# Shaping a nanobody interface against the adaptor protein ClpS

The starting design was a nanobody (VHH) of 113 residues, modelled against a mostly helical face of a ClpS core domain-containing adaptor protein from Bacteroidota. Every structure and every effect on binding described here was computed, and none was measured.

Target sequence: MKPLEHLFESEEELLVEELVDQEEHDLVVFNDDVNTFDHVSKVLIKVCKHSQEQAEQCTMIIHYKGKCSVKKGSVSKLKPMCESILDAGIQASIL

Starting nanobody: QVQLQESGGGLVQPGGSLRLSCAASGTIISKNPMGWYRQAPGKERELVASILSNGITFYAESVEGRFTISRDNVKNTLYLQMNSLKPEDTAMYYCRDFKTESWGQGTQVTVSS

The two are predicted to dock like this:
């Protein structure tokens, strides 16, 4: 009884975690007064695999609008990207 | 050595127009995102217009509909057409190359009756 009940509870927890991870999230980069345009653009190309044109556009949107969604995906996909952006000194969050 | 030289500023009445030019050397403006900043006395520089390498443009809300950024890739020159000028547009205007992080020396625009 306990092993079966425990298996069902673990299976439900795994299913919920997979469903949440599969939901599409936004990796958002925020404007600040420290980082140069060229630095932010290069980070977006390297980390988010933007084309040069996409990175320039997102970087300019960040400047004019205060933020830009730079990638969409699962939390598991976005988390290492977000960490890399933060390590580069750029404010970022998964929403 | 990158050099940016602004020109075309001056004194103009409210409602008037000016066209600013930025002649570039040591850089190819068609390959770089470019912009116009302005700085009024006692204020920080603000970005008022920009143009990306692919030609997409952006404007600050305060100038949208009145200012137009463009470039002539043959002359390697950036432009800012300023229409319906207001006294609050009075500032030193600077050209910026975002790739090289270069600035021009600025051209003064004064809007006064």
């Amino acid at each position: 009884m306990k092993p079966l009940e425990h298996l069902f509870e673990s299976e439900e927890e795994l299913l919920v975690e997979e469903l949440v991870d599969q939901e599409e999230h936004d990796l958002v980069v925020f404007n600040d007064d420290v980082n140069t345009f060229d630095h932010v653009s290069k980070v977006l190309i390297k980390v988010c695999k933007h084309s040069q044109e996409q990175a320039e556009q997102c970087t300019m949107i960040i400047h004019y609008k205060g933020k830009c969604s730079v990638k969409k995906g699962s939390v598991s996909k976005l988390k290492p990207m977000c960490e890399s952006i933060l390590d580069a000194g750029i404010q970022a969050s998964i929403l | 050595q990158v050099q940016l030289q602004e020109s075309g500023g001056g004194l103009v009445q409210p409602g008037g127009s000016l066209r600013l030019s930025c002649a570039a050397s040591g850089t190819i403006i068609s390959k770089n995102p470019m912009g116009w900043y302005r700085q009024a006395p006692g204020k920080e520089r603000e970005l008022v217009a920009s143009i990306l390498s692919n030609g997409i443009t952006f404007y600050a809300e305060s100038v949208e509909g009145r200012f137009t950024i463009s470039r002539d890739n043959v002359k390697n020159t950036l432009y800012l057409q300023m229409n319906s000028l207001k006294p609050e547009d009075t500032a030193m205007y600077y050209c910026r190359d975002f790739k090289t992080e270069s600035w021009g020396q600025g051209t003064q625009v004064t809007v006064s009756s």

Residues are numbered sequentially along each chain, without an antibody numbering scheme.

The nanobody's CDR2 supplied much of the interface. Its Ser50, Leu52 and Phe58 gathered around target Met60, while Ser50 and Ser53 hydrogen-bonded to target Tyr64 and Glu56, respectively. Pro33 of CDR1 and Phe98 of CDR3 met target Phe37, and framework Leu47 lay against target His63 and Tyr64. Further along CDR3, Lys99 and Glu101 reached target Asp38 and Thr36.

Each variant was made from the best design so far, called the parent, and compared with it. All replacements were in the nanobody.

## The residues around target Met60

The first variant combined Y59K and F98I. Tyr59 had only grazed target Tyr64, whereas Phe98 had packed against target Phe37 and Met60. Predicted affinity decreased sharply, and no reliable pose emerged. Losing the aromatic ring was a plausible cause, although the two replacements were not separated.

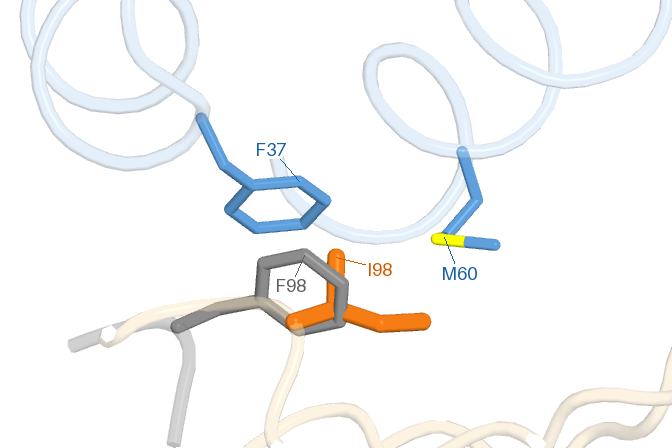
F98I near target Phe37 and Met60, with the old side chain in gray, the new one in orange and target residues in blue. These views use one predicted model apiece and draw its polar contacts as dashes; the description keeps to bonds found in a majority of the models.

S53T added a methyl group to a serine that hydrogen-bonded to target Glu56 through both backbone and side chain. The replacement was predicted to impair binding. Threonine kept both bonds and also packed against Glu56, so the contacts did not explain the decline.

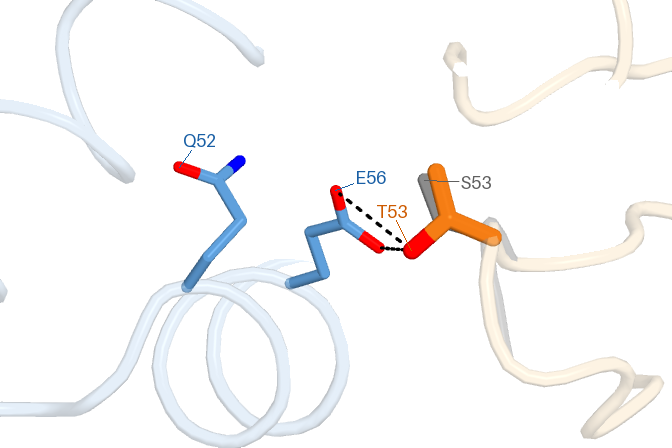
S53T beside target Gln52 and Glu56.

F58L replaced a residue whose ring lay against target Met60, Ile61 and Tyr64 and whose backbone bonded to Tyr64. Predicted affinity increased, and this variant became the parent. Leucine gave up Ile61 but kept the other contacts. Elsewhere, binder Ala60, Phe98 and Lys99 gained packing against target Tyr64, His63 and Asp38, respectively, while binder Glu101 lost its hydrogen bond to target Thr36. The smaller hydrophobic side chain may have let the surfaces settle together more closely.

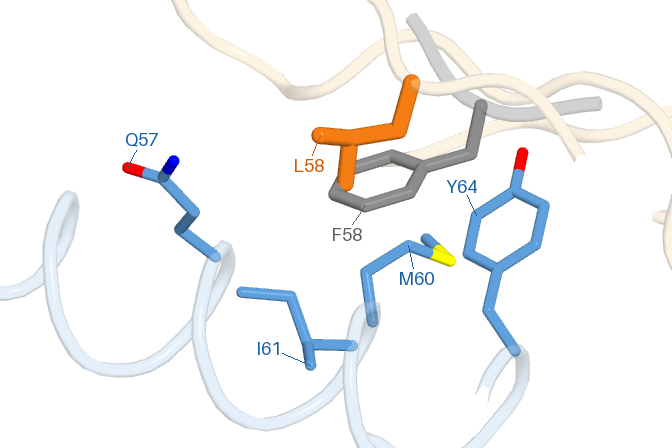
F58L among target Gln57, Met60, Ile61 and Tyr64.

In L52Q, a polar amide took the place of a leucine resting on target Glu56, Gln57 and Met60. A large decrease in predicted affinity followed, and the nanobody could not be placed with confidence. Glutamine was probably a poor cover for the methionine and the nonpolar stems of its neighbours.

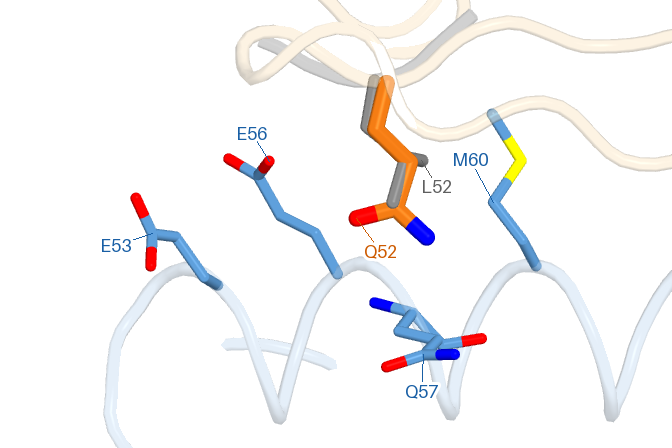
L52Q with target Glu53, Glu56, Gln57 and Met60.

## CDR2 along target Glu56 and Tyr64

S53T was next made in the Leu58 parent, where the serine still formed its bonds to target Glu56. Predicted affinity was essentially unchanged, and serine was retained. Threonine again preserved the bonds and added packing, while binder Glu101 lost a hydrogen bond to the backbone of target Phe37. The effect of this replacement appeared to depend on the surrounding design.

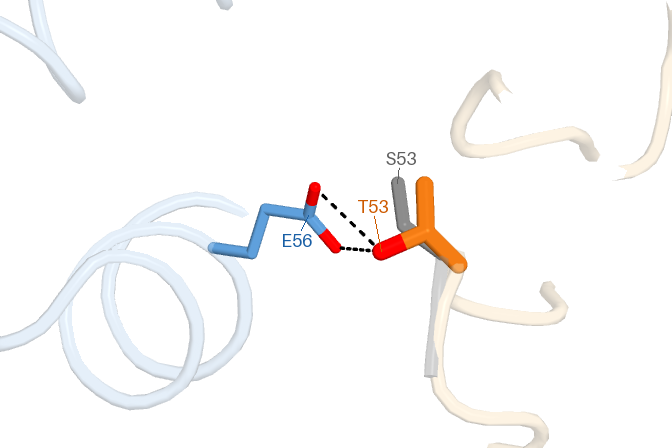
S53T facing target Glu56.

S50F put a large ring where serine had fitted against target Met60 and Tyr64 and hydrogen-bonded to the latter. This was predicted to impair binding severely. Phe50 packed against target Phe37 and Met60 in a shifted pose, without the bonds to Tyr64. Binder Leu52 lost target Met60, and binder Leu58 and Glu101 lost their hydrogen bonds to target Tyr64 and Phe37. The ring apparently found room only by displacing the rest of the interface.

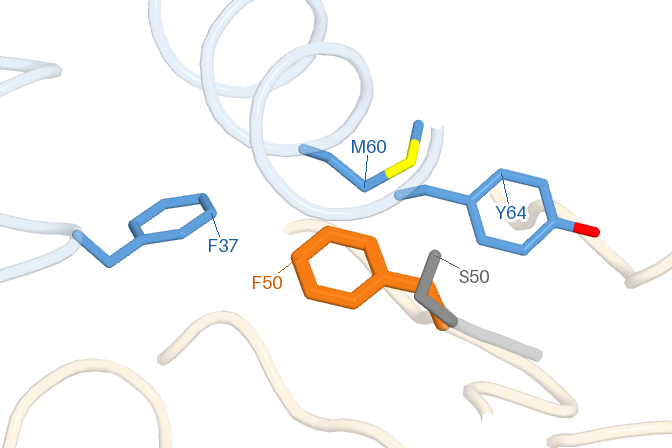
S50F with target Phe37, Met60 and Tyr64.

S53D exchanged the hydroxyl bonded to target Glu56 for a carboxylate. Predicted affinity decreased steeply, leaving no dependable model of the complex. An aspartate side chain normally cannot donate a hydrogen bond, and its charge probably repelled the glutamate.

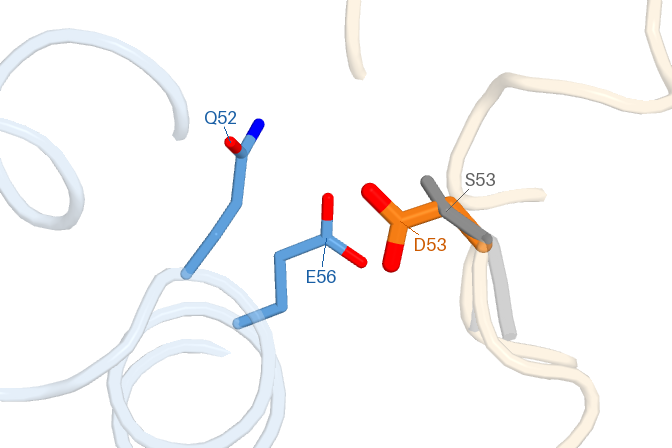
S53D, laid onto the parent's pose, near target Gln52 and Glu56.

S53I gave the same partner of target Glu56 a branched hydrocarbon side chain. It too was predicted to impair binding greatly, and its pose was uncertain. Because threonine is also branched yet kept the hydrogen bonds, the missing hydroxyl and extra bulk were likelier causes than branching alone.

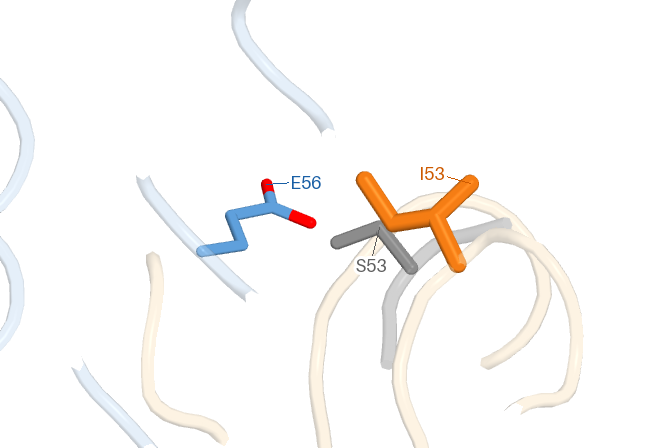
S53I next to target Glu56.

L52N substituted a short amide for the leucine lying across target Glu56, Gln57 and Met60. The result was a large decrease in predicted affinity, with no trustworthy placement. Asparagine is close to leucine in size, so this variant, together with L52Q, suggested that the position needed nonpolar character.

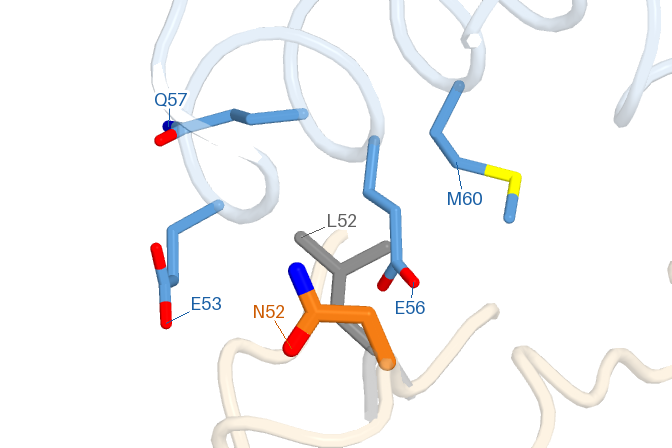
L52N, superimposed on the parent's pose, with target Glu53, Glu56, Gln57 and Met60.

## CDR3 near target Phe37 and His63

E101Y replaced a glutamate that touched target Thr36 and hydrogen-bonded to the backbone of target Phe37. Predicted affinity decreased greatly, and the new contacts could not be assigned reliably. A carboxylate suits the exposed backbone NH groups at the start of a helix, and the bulky, neutral tyrosine probably could not fill that role.

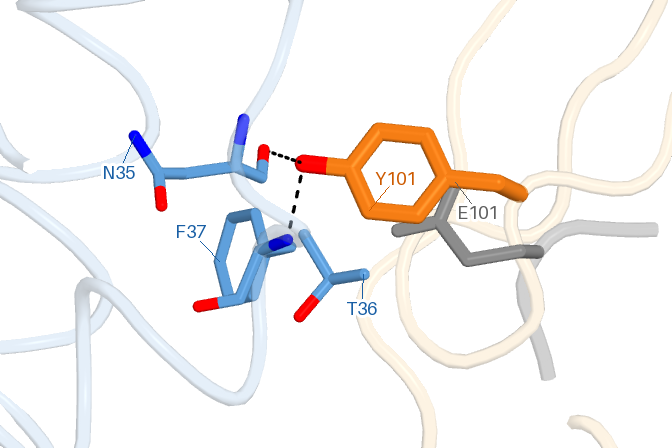
E101Y beside target Asn35, Thr36 and Phe37.

R96H shortened a side chain that made only glancing contact with target His63. The replacement was predicted to improve binding and was carried forward with Leu58. His96 had no persistent target contact, and binder Phe98 lost its packing against target His63. The contacts did not account for the gain, which may have arisen indirectly through loop shape or charge.

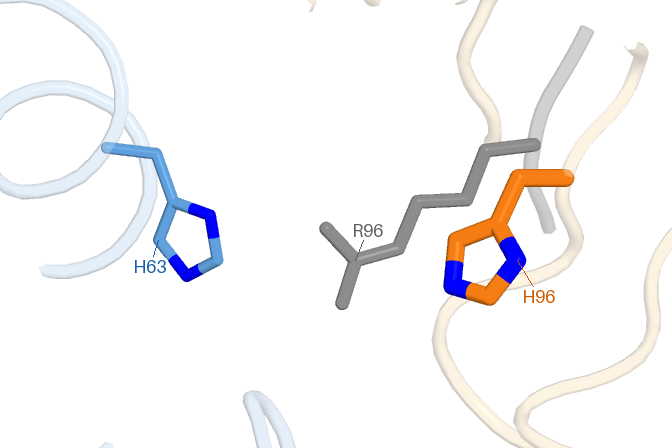
R96H near target His63.

F98M put a flexible hydrophobic chain in place of the ring packed against target Phe37 and Met60. Predicted affinity decreased sharply, and the complex had no well-defined pose. Hydrophobicity alone seemed insufficient here, perhaps because the site needed the broad, rigid face of a ring.

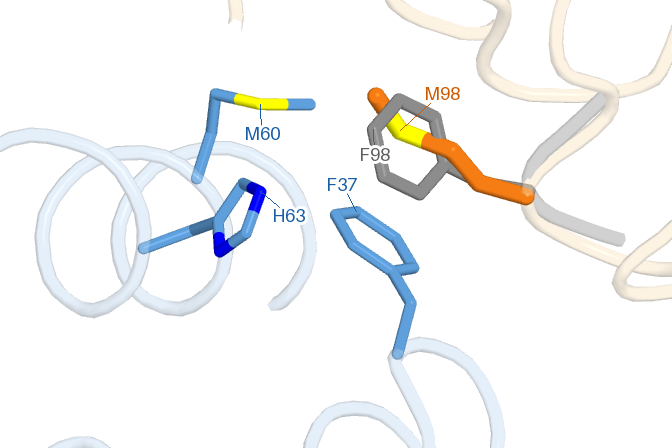
F98M among target Phe37, Met60 and His63.

## CDR2 and its neighbour in CDR1

L52I and Y59E were made together. Leu52 had covered target Glu56, Gln57 and Met60, while Tyr59 had just brushed target Tyr64. Predicted affinity stayed about level, and the parent was kept. Ile52 packed against target Glu53, Glu56 and Met60, and Glu59 remained at the margin. Target Glu53 also gained a hydrogen bond from binder Asn54 and packing from binder Ile56. Unless the two replacements offset each other, position 52 accepted another aliphatic residue.

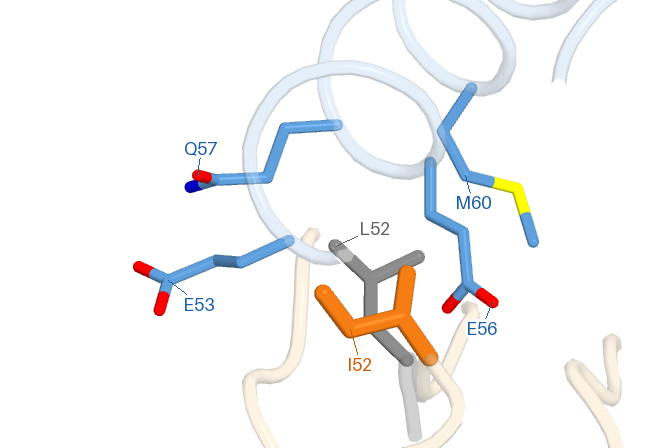
L52I against target Glu53, Glu56, Gln57 and Met60.

S53T was then made in the parent carrying His96, again altering the serine bonded to target Glu56. No appreciable change in binding was predicted, so serine stayed. Threonine held the same bonds, and its extra packing against Glu56 seemed to add little.

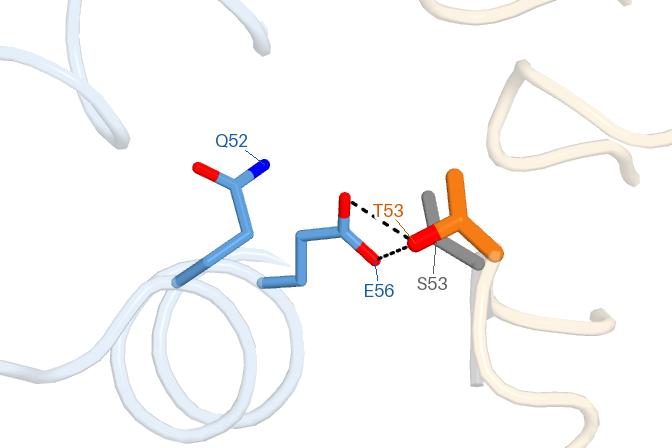
S53T with target Gln52 and Glu56.

The next variant paired S50A with Y59Q. Ser50 had touched target Met60 and Tyr64 and hydrogen-bonded to that tyrosine, which Tyr59 only skimmed. The pair was predicted to impair binding. Ala50 retained only Met60, Gln59 stayed peripheral, and binder Leu58 lost both its packing and its backbone bond to target Tyr64. New hydrogen bonds, from binder Tyr37 to target His63 and from the backbone of binder Glu61 to target Tyr64, evidently did not compensate. Loss of the serine hydroxyl was a plausible cause, though neither replacement was tested alone.

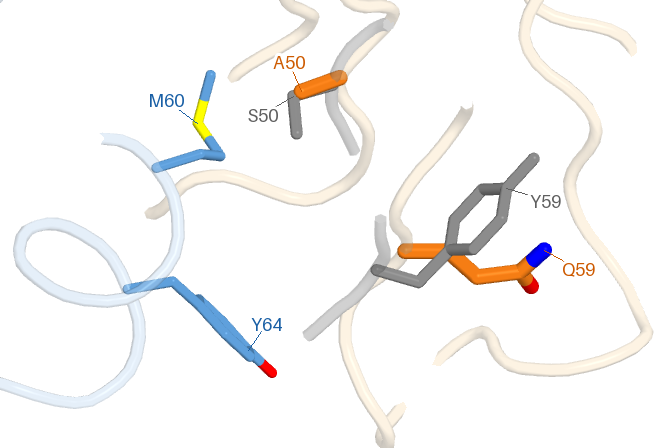
S50A and Y59Q with target Met60 and Tyr64.

S53W introduced an indole where serine had bonded to target Glu56. There was a large decrease in predicted affinity. Tryptophan packed against target Glu53 and still hydrogen-bonded to Glu56, but the backbone bond disappeared. Binder Pro33 and Asn54 also lost their packing against target Glu56 and Glu53, respectively. A hydrogen-bond donor apparently served here only if it was small.

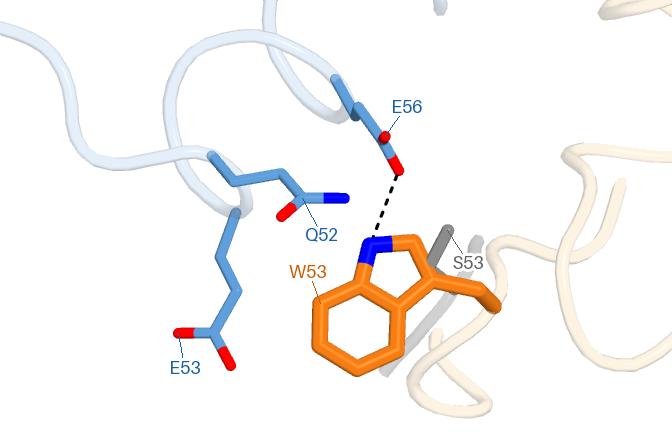
S53W beside target Gln52, Glu53 and Glu56.

P33F changed the CDR1 proline seated against target Phe37 and Glu56. It was predicted to impair binding severely, and no convincing arrangement of the two proteins was found. The larger ring may have crowded the site, or the loop may have depended on proline's rigidity.

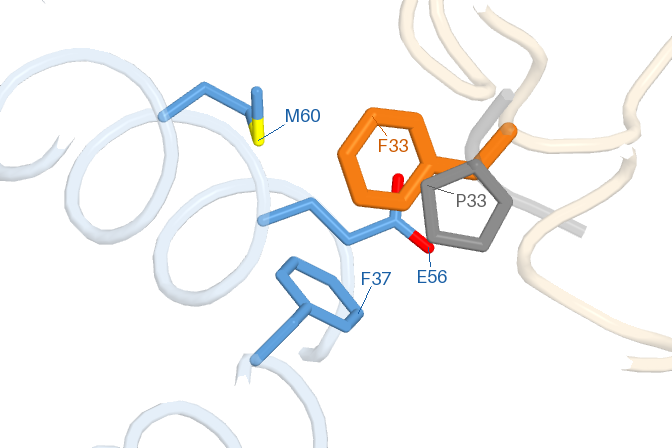
P33F near target Phe37, Glu56 and Met60.

## The edge at target Asp38

Y59R and K99H were introduced together. Tyr59 had lightly touched target Tyr64, while Lys99 had packed against target Asp38 and formed a salt bridge with it, close to the like charge of target Lys42. Predicted affinity increased, and both replacements entered the parent. Arg59 remained marginal, whereas His99 hydrogen-bonded to Asp38. A mostly neutral histidine may have eased repulsion from Lys42, and arginine may have suited the target's overall negative charge, but their contributions could not be separated.

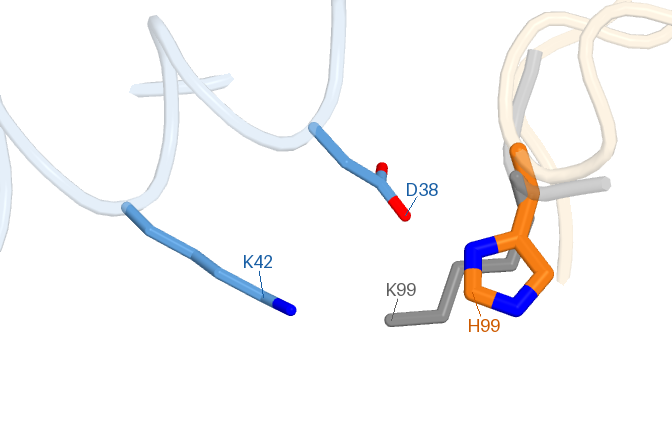
K99H with target Asp38 and Lys42.

F98M was then combined with the reversion H99K. In this parent, Phe98 lay against target Phe37, Met60 and His63, and His99 bonded to target Asp38. The combination was predicted to impair binding greatly. Met98 reached Phe37 and Met60 but not His63, and Lys99 regained both the salt bridge and its proximity to target Lys42. Both replacements could have contributed, although F98M alone had already produced a large decline in an earlier parent.

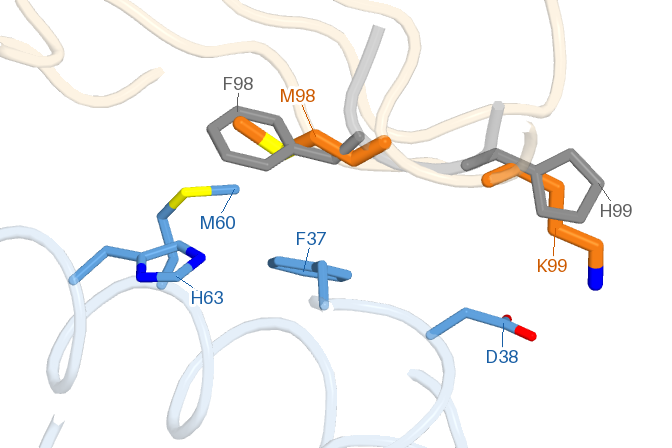
F98M and H99K with target Phe37, Asp38, Met60 and His63.

## The interface as a whole

The best design carried F58L, Y59R, R96H and K99H. Its predicted affinity was far higher than that of the starting nanobody, and its interface was modelled with confidence.

Final nanobody: QVQLQESGGGLVQPGGSLRLSCAASGTIISKNPMGWYRQAPGKERELVASILSNGITLRAESVEGRFTISRDNVKNTLYLQMNSLKPEDTAMYYCHDFHTESWGQGTQVTVSS

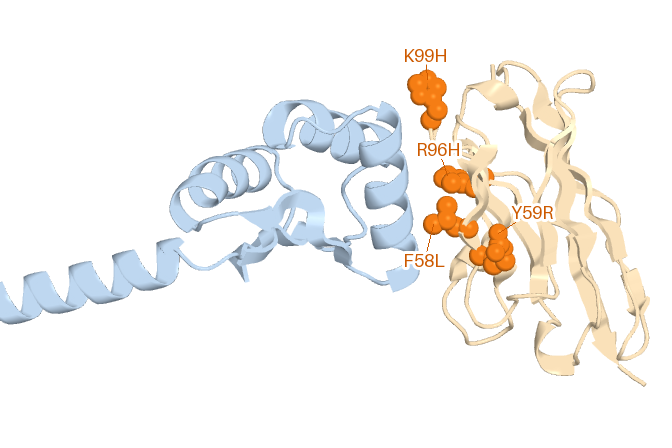
The whole final complex, with the target in pale blue, the nanobody in pale orange and side chains that differ from the start as orange spheres.

The predictions favored a binder that covered target Phe37, Met60 and Tyr64 with closely fitted nonpolar side chains. On the nanobody, this meant a compact proline at 33, an aliphatic residue at 52, leucine over phenylalanine at 58, and an aromatic phenylalanine at 98.

Around this patch they favored specific polar partners: serine at 50 for target Tyr64, a small hydroxyl residue (preferably serine) at 53 for target Glu56, and glutamate at 101 for the backbone of target Phe37. Histidine was preferred to arginine at 96 despite making no steady contact. Histidine at 99, facing target Asp38, was favored in combination with arginine at the peripheral position 59.

The predictions argued against large rings at binder positions 33, 50, 53 and 101, polar amides at 52, acidic or purely hydrophobic side chains at 53, and loss of the ring at 98.